Researcher: An arginine stands out at this site, on a helix between a pair of aspartates and a hydrophobic patch. It belongs to our target, a DUF3368 domain-containing protein from Thermoanaerobacteraceae.

The target sequence is: MRKVVANSTPLIILSNINKIKILEQLYGTIYVPFGVFEEVNFAGDFKNYDFIKIVNIKNKEAKQFFPVSLHKGEIEVMILAKEINADLCIIDDYLARKHAKNLGLTVTGTLGVLIKSTENCTMKS

The starting 69-residue minibinder is: YNNLRSKRVRIIMRFFLLIVKALKKRYKKDNPKNLKEILKELIKQLIEDFGDKFSPKDIKQFYDIVDDA

Structure prediction before any mutation:
Amino acid sequence: MRKVVANSTPLIILSNINKIKILEQLYGTIYVPFGVFEEVNFAGDFKNYDFIKIVNIKNKEAKQFFPVSLHKGEIEVMILAKEINADLCIIDDYLARKHAKNLGLTVTGTLGVLIKSTENCTMKS
Amino acid sequence: YNNLRSKRVRIIMRFFLLIVKALKKRYKKDNPKNLKEILKELIKQLIEDFGDKFSPKDIKQFYDIVDDA
Repeated sequence: MRKVVANSTPLIILSNINKIKILEQLYGTIYVPFGVFEEVNFAGDFKNYDFIKIVNIKNKEAKQFFPVSLHKGEIEVMILAKEINADLCIIDDYLARKHAKNLGLTVTGTLGVLIKSTENCTMKS
Repeated sequence: YNNLRSKRVRIIMRFFLLIVKALKKRYKKDNPKNLKEILKELIKQLIEDFGDKFSPKDIKQFYDIVDDA
């Protein structure tokens, strides 16, 4: 199975349009760093789903090497993705996407996920 | 009838409009500028990932939707 890490904004958007389960259908398990969970849960958008695994990053010292313009959740996504050798990161923020690609990570976003779902006939129009 | 580019653009527009509606409801007590900034980031992602599928008219339509949000 693919190892997929998701950032806050994709989770918020997909939840608010009632399409969060597309993530399970496309990717199976979604890994979410604790910092992302805090953001989504604090905003009141989080539902507990069996396919979403909340994981603490191990290499917390790596945070100091990231630009201050990036949010905590975005930094944790990239650190976690490296720790688990993630096949994909779901990130919407332009600067975060650029940094993740510079680290050699494969990146998609919310719109990419939604388009992918139509190609696999997993979403009703 | 649809060509592949036109069909893809309509699907993406439908998703974008759905996202706009959901985020407006979600953030109706928040600063509307923050909403527009999030939506502009999605347009940047769209152009970066799918830019060869969109005409300048299509891109203008996305920004017009954000301005009206």

Modeller: That is the target's Arg97, and the binder approaches the site with two helices. Every structure and change in binding here is computed, not measured. Each round is compared with the reference, the best design so far.

Researcher: What does p.Gln45Ala do, in the binder's second helix?

Modeller: It is computed to be favorable and becomes the reference. Gln45 hydrogen-bonds to the target's Asp92 and Thr110 backbone, while alanine keeps only the contact with Arg97. Binder Phe16 now reaches target Leu111, and binder Ile11 replaces Phe15 against target Thr118. A smaller side chain may let the helices settle better, outweighing the lost hydrogen bonds.

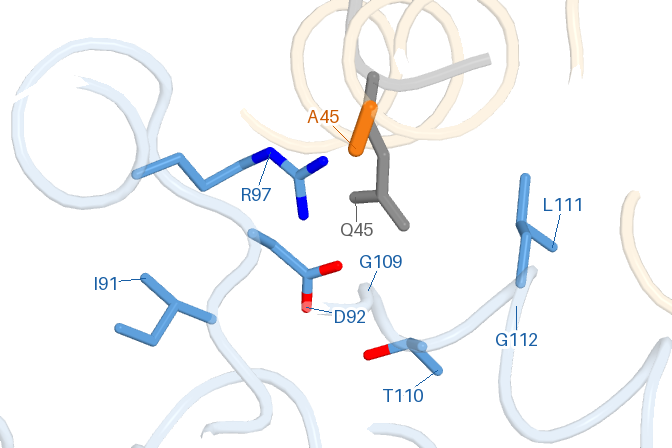
p.Gln45Ala near target Asp92, Arg97 and Thr110, with the old side chain gray, the new one orange and target residues blue. These views use one predicted model apiece and draw its polar contacts as dashes; the text goes by what most predictions agree on, which may be fewer bonds.

Researcher: And p.Asp49Ala, a turn further along?

Modeller: That design is predicted to bind much more weakly. Asp49 forms salt bridges with the target's Arg97 and Lys101, whereas alanine makes no lasting contact. The bridge from binder Arg26 to target Asp45 also goes. This polar, positively charged spot seems to need a partner.

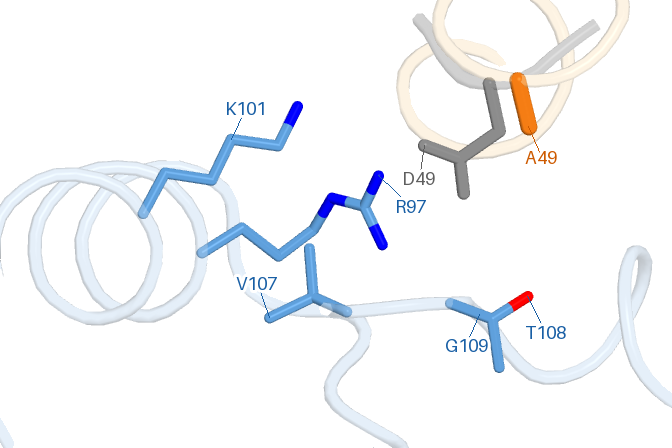
p.Asp49Ala beside target Arg97 and Lys101.

Researcher: What about p.Ile11Gln/p.Ala22Leu/p.Ile38Gln/p.Leu42Thr?

Modeller: The set is computed to be strongly unfavorable. Binder Leu42 lies against the target's Ile13, Asp92 and Leu111, and the shorter threonine reaches only Leu111. Binder Gln11 just grazes target Thr118, where isoleucine made firm contact. Lost hydrophobic packing is a plausible cause, but no single edit can be blamed.

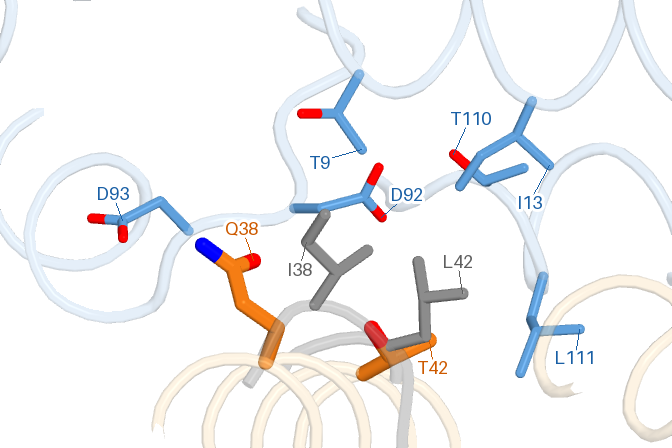
p.Leu42Thr and p.Ile38Gln near target Thr9, Ile13, Asp92 and Leu111.

Researcher: How does p.Arg8Gln fare, early in the first helix?

Modeller: Predicted binding is essentially unchanged, so the reference stays. Arg8 only brushes the target's Ile115, and glutamine hydrogen-bonds to its Thr118. A hydrogen bond at the rim may do little more than replace one to water.

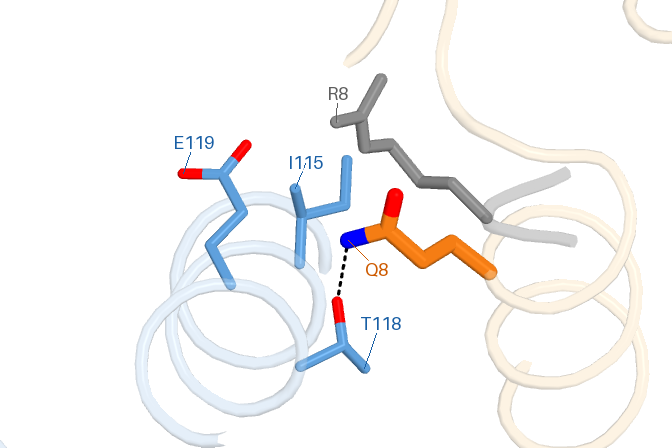
p.Arg8Gln with target Ile115, Thr118 and Glu119.

Researcher: What happens with p.Ala45Glu?

Modeller: It is predicted to bind more weakly. Glutamate adds hydrogen bonds to the target backbone at Gly109, Leu111 and Gly112, but brings its negative charge close to Asp92. Binder Ile11 and Phe16 also lose their contacts. Since glutamine trails alanine too, bulk probably matters as well as charge.

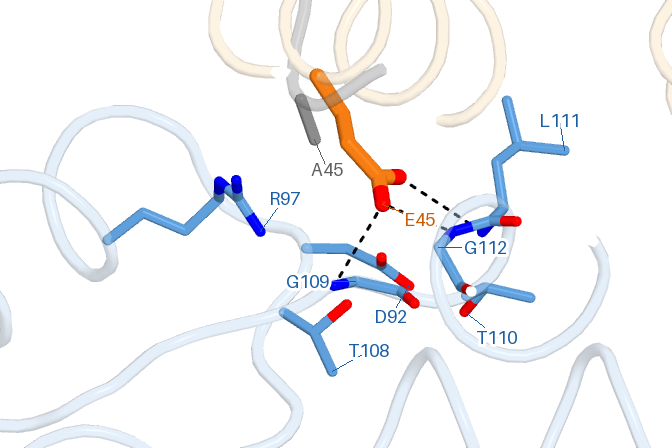
p.Ala45Glu among target Asp92, Arg97, Gly109, Leu111 and Gly112.

Researcher: And p.Asp49Glu?

Modeller: This one is computed to be about neutral and is not kept. The longer side chain trades the salt bridges with target Arg97 and Lys101 for hydrogen bonds to Thr108 and the Gly109 backbone. A carboxylate can apparently earn its place either way, while alanine offers neither.

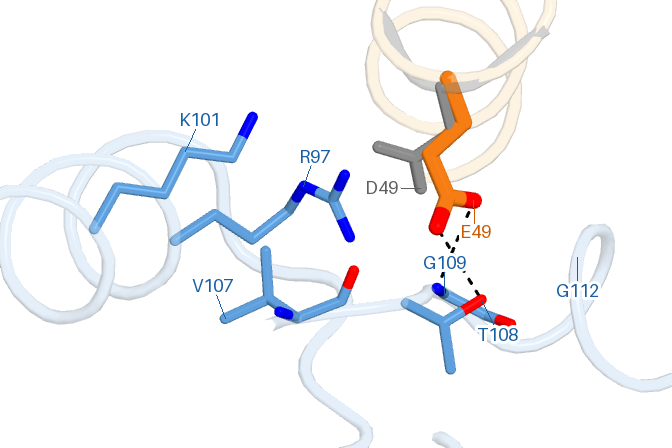
p.Asp49Glu with target Arg97, Lys101, Thr108 and Gly109.

Researcher: What comes of p.Ile12Tyr/p.Leu18Glu/p.Arg26Leu/p.Phe50Ser?

Modeller: Together they are computed to be unfavorable. Leucine cannot keep Arg26's salt bridge to target Asp45, and serine gives up Phe50's cover of target Gly112 and Ile115. Binder Tyr12 misses target Leu114, and binder Glu18 only skims target Ile17 and Lys19. Any of these changes could contribute.

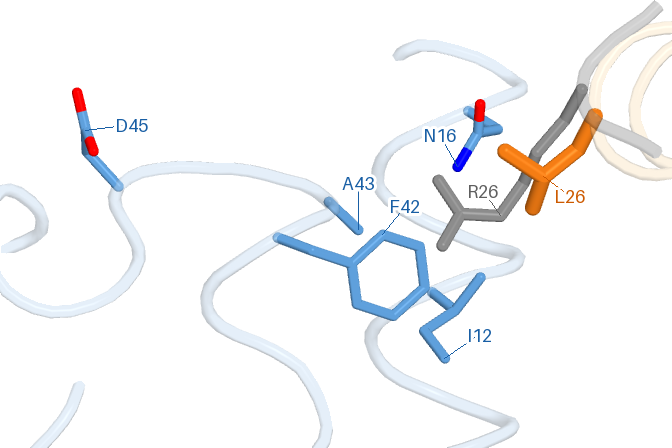
p.Arg26Leu near target Ile12, Asn16, Phe42 and Asp45.

Researcher: And p.Leu18Glu/p.Glu41Asn/p.Lys44Arg/p.Ala69Val?

Modeller: This design is predicted to bind more tightly, and all its edits enter the reference. Binder Glu41 sits near the like charge of target Asp93, whereas neutral asparagine hydrogen-bonds to Asp93 and the Tyr94 backbone. Binder Arg44 rests against that tyrosine, where lysine had no stable contact. Glu18 loosens the binder's contact with target Ile17, and Val69 stays off the interface. Relieved repulsion is a reasonable explanation, though no edit is isolated.

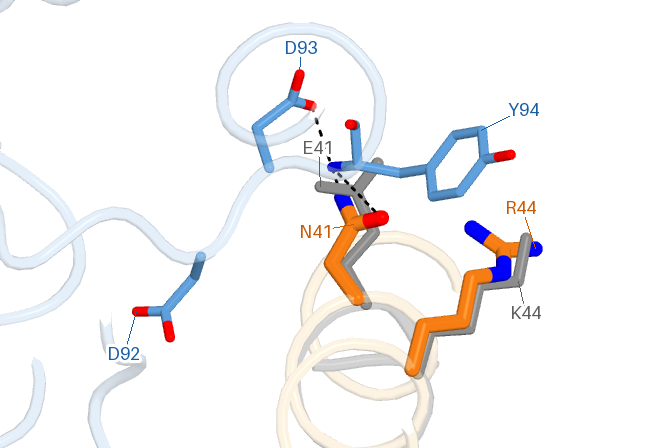
p.Glu41Asn and p.Lys44Arg beside target Asp92, Asp93 and Tyr94.

Researcher: What does p.Ile12Tyr do by itself?

Modeller: Alone, it is computed to be unfavorable. The binder's isoleucine touches target Leu114 and Ile115, but tyrosine keeps only Ile115. Binder Leu42 also loses target Leu111, and binder Phe54 loses Ile115. Isoleucine's compact, branched shape seems to fit this patch better.

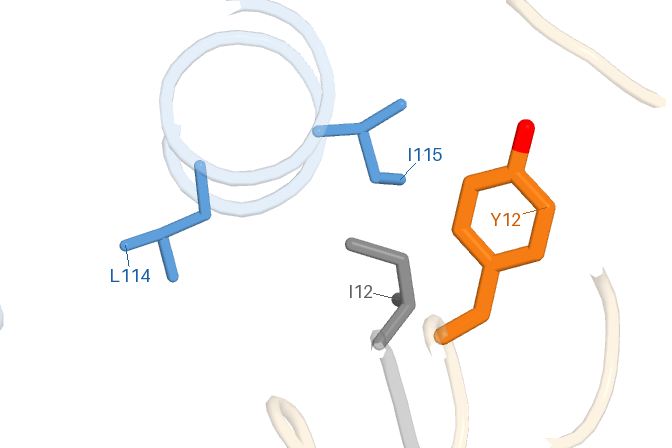
p.Ile12Tyr against target Leu114 and Ile115.

Researcher: How does p.Asp49Glu behave in the current reference?

Modeller: Again there is no clear change in predicted binding, and aspartate stays. Glutamate now keeps the bridge to target Arg97 while adding hydrogen bonds to Thr108 and the Gly109 backbone. Those bring no evident gain, perhaps because a longer side chain costs more to hold still.

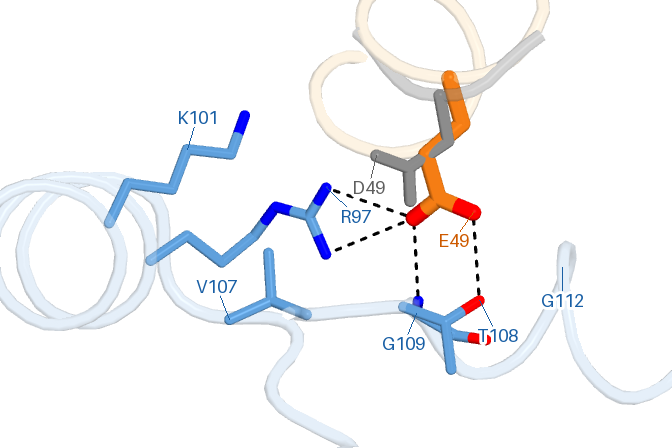
p.Asp49Glu near target Arg97, Thr108 and Gly109.

Researcher: What about p.Glu18Asp/p.Ile19Leu/p.Ala45Val/p.Glu48Pro?

Modeller: The combination is computed to be highly unfavorable. The binder cannot be placed reliably, so its new contacts are unknown. Proline removes Glu48's charge, which pairs with target Arg97 and Lys101, and may disrupt the second helix. Valine could also crowd binder position 45.

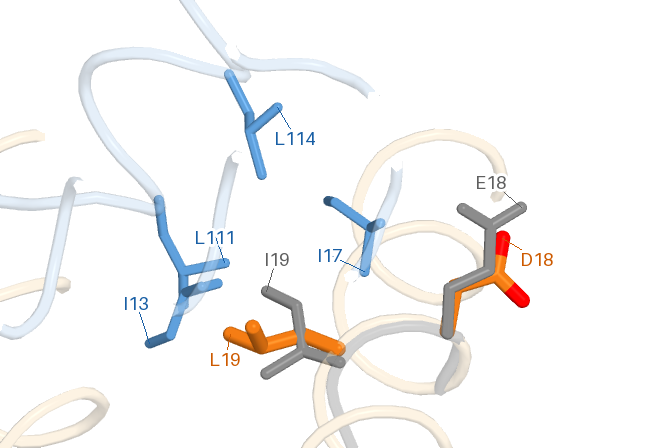
p.Ile19Leu and p.Glu18Asp, overlaid on the reference pose, near target Ile13, Ile17 and Leu111.

Researcher: And p.Ile12Trp/p.Arg26Lys/p.Glu37Lys/p.Phe50Tyr?

Modeller: Weaker binding is predicted. Like tyrosine, tryptophan at binder position 12 misses target Leu114. Binder Lys26 keeps a positive charge but lies against target Ile12 instead of bridging to Asp45. Binder Tyr50 preserves the phenylalanine's contacts and Lys37 hardly reaches the target, so I suspect the first two edits more.

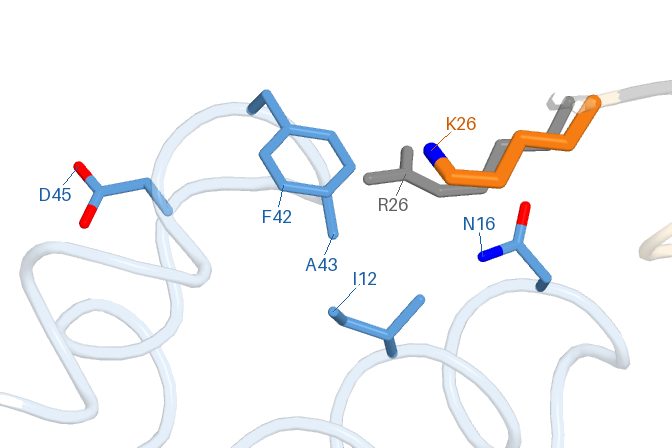
p.Arg26Lys with target Ile12, Asn16 and Asp45.

Researcher: How does p.Ile12Leu/p.Glu18Asp/p.Ala45Lys/p.Phe50Leu come out?

Modeller: It is predicted to bind far more weakly, with a placement too uncertain to read contacts from. Lysine would put a long, positive side chain where alanine meets target Arg97. The leucines alter binder residues that cover target Ile115. Both are possible causes only.

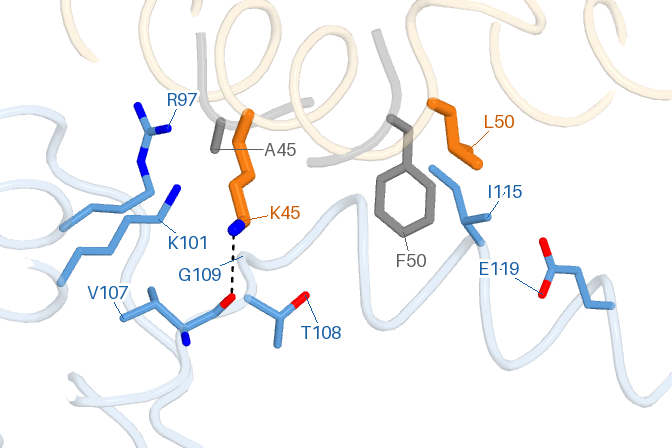
p.Ala45Lys and p.Phe50Leu near target Arg97, Lys101 and Ile115.

Researcher: What of p.Ile12Leu/p.Leu23Phe/p.Asp49Glu/p.Phe54Tyr?

Modeller: That group is computed to be unfavorable. Binder Leu12 exchanges target Leu114 for Leu111, binder Phe23 spreads from target Ile13 onto Ile12, and binder Tyr54 stays on target Ile115. Binder Arg26 loses its salt bridge. Glu49 makes the same contacts as when it was neutral alone, which points toward the other edits.

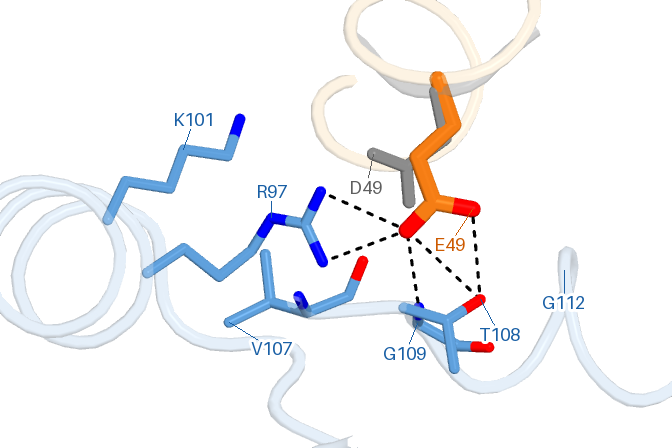
p.Asp49Glu alongside target Arg97, Thr108 and Gly109.

Researcher: And p.Ala22Trp/p.Arg26Ala/p.Leu42Arg/p.Phe54Ile?

Modeller: Predicted binding is much weaker. Binder Trp22 gains contact with target Ile12 and Ile13 and hydrogen-bonds to Asn16, but binder Ala26 and Ile54 lose touch with the target. Binder Arg42 keeps only target Asp92, leaving Ile13 and Leu111. A charged side chain probably suits that largely hydrophobic spot poorly, though the losses cannot be separated.

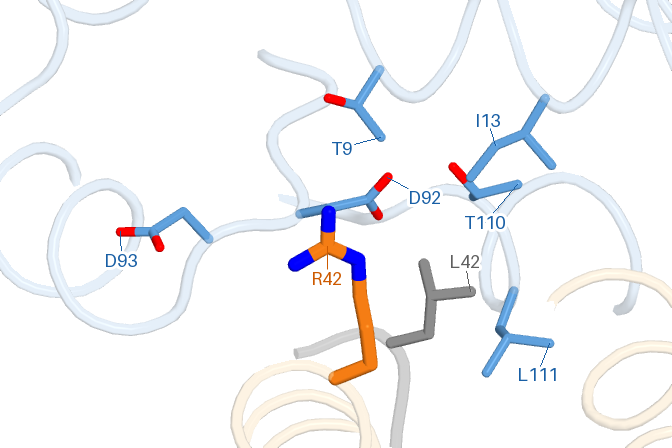
p.Leu42Arg among target Ile13, Asp92 and Leu111.

Researcher: What does p.Ile19Leu do alone?

Modeller: The swap is computed to be unfavorable. Binder Ile19 spans target Ile13 and Ile17, while leucine reaches only Ile13. Binder Arg26 also shifts from target Asp45 to Phe42. The two side chains are the same size, so the position of the branch appears to matter.

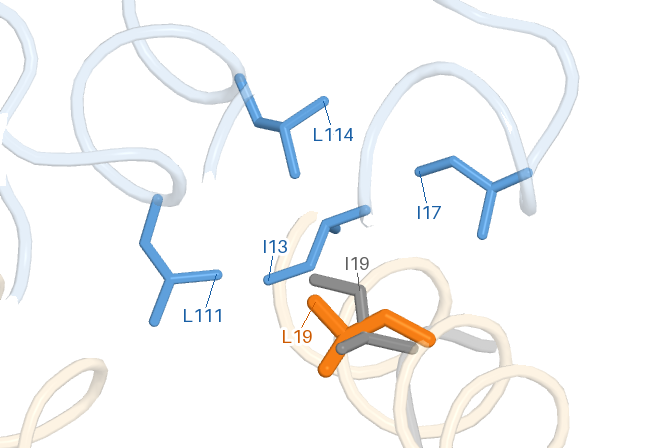
p.Ile19Leu beside target Ile13 and Ile17.

Researcher: What about p.Ala22Asn/p.Arg26Glu/p.Glu48Lys/p.Asp49Glu?

Modeller: This variant is predicted to bind much more weakly, and no dependable bound arrangement emerges. In the reference pose, binder Glu26 would face target Asp45, and binder Lys48 would face target Arg97 and Lys101. Turning attraction into repulsion is the likely problem.

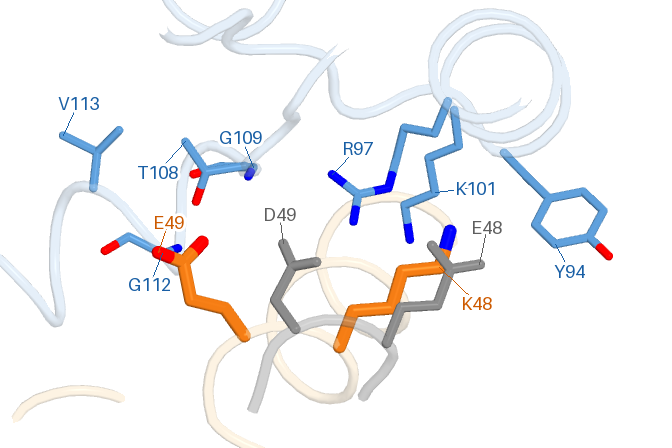
p.Asp49Glu and p.Glu48Lys, overlaid on the reference pose, near target Arg97, Lys101 and Thr108.

Researcher: And p.Ile11Arg/p.Asn41Lys/p.Leu42Ser/p.Arg44Trp?

Modeller: These edits are computed to be strongly unfavorable, although binder Lys41 gains a salt bridge to target Asp93. Binder Arg11 and Trp44 keep their predecessors' partners, but Ser42 loses target Ile13 and Asp92. Binder Leu23 also leaves Ile13, and the Arg26 bridge breaks. Lost packing may outweigh the new charge pair.

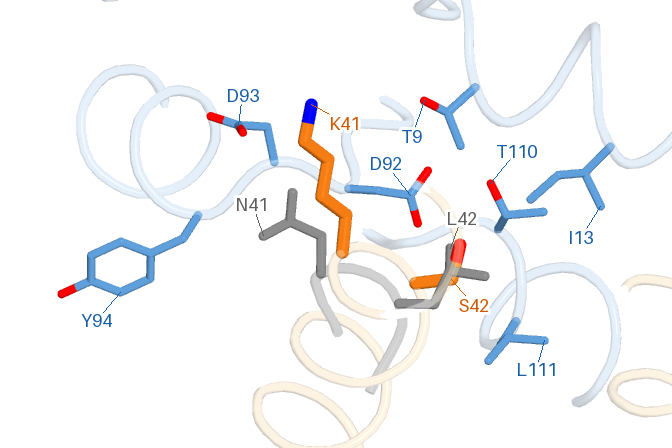
p.Leu42Ser and p.Asn41Lys near target Ile13, Asp92, Asp93 and Leu111.

Researcher: Which design is best overall?

Modeller: The one carrying p.Leu18Glu/p.Glu41Asn/p.Lys44Arg/p.Gln45Ala/p.Ala69Val. It is predicted to bind far more tightly than the start, with a confidently modelled interface.

Its sequence is: YNNLRSKRVRIIMRFFLEIVKALKKRYKKDNPKNLKEILKNLIRALIEDFGDKFSPKDIKQFYDIVDDV

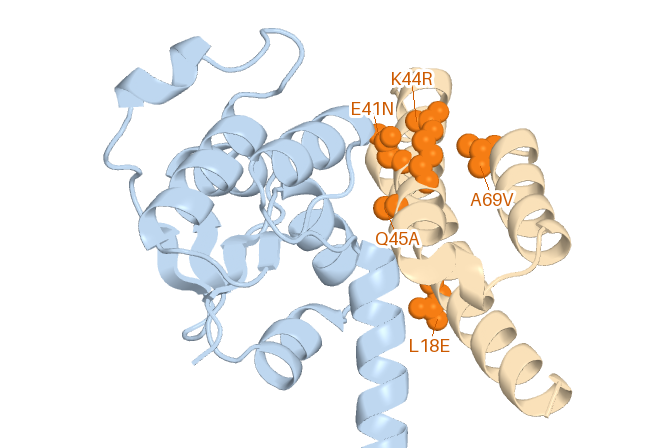
The whole final complex, with the target pale blue, the binder pale orange and side chains that differ from the start as orange spheres.

Researcher: So what does this target want from a binder?

Modeller: The predictions favor closely fitted hydrophobic side chains over the target's Ile13, Ile17, Leu111, Leu114 and Ile115. Single edits support isoleucine at binder positions 12 and 19, a small alanine at 45, and either acidic residue at 49, near target Arg97.

Grouped edits suggest, less firmly, keeping binder Leu42 and Phe50 on the hydrophobic surface, Glu48 opposite target Arg97 and Lys101, and Arg26 opposite target Asp45. They also favor neutral Asn41 beside target Asp93, with Arg44 against target Tyr94.

The predictions argue against bulk at binder position 45, large rings at 12, polar replacements at 42, stripping the carboxylate from 49, and like charges facing each other. Extra hydrogen bonds alone do not reliably improve predicted binding, so the fit of the side chains should come first.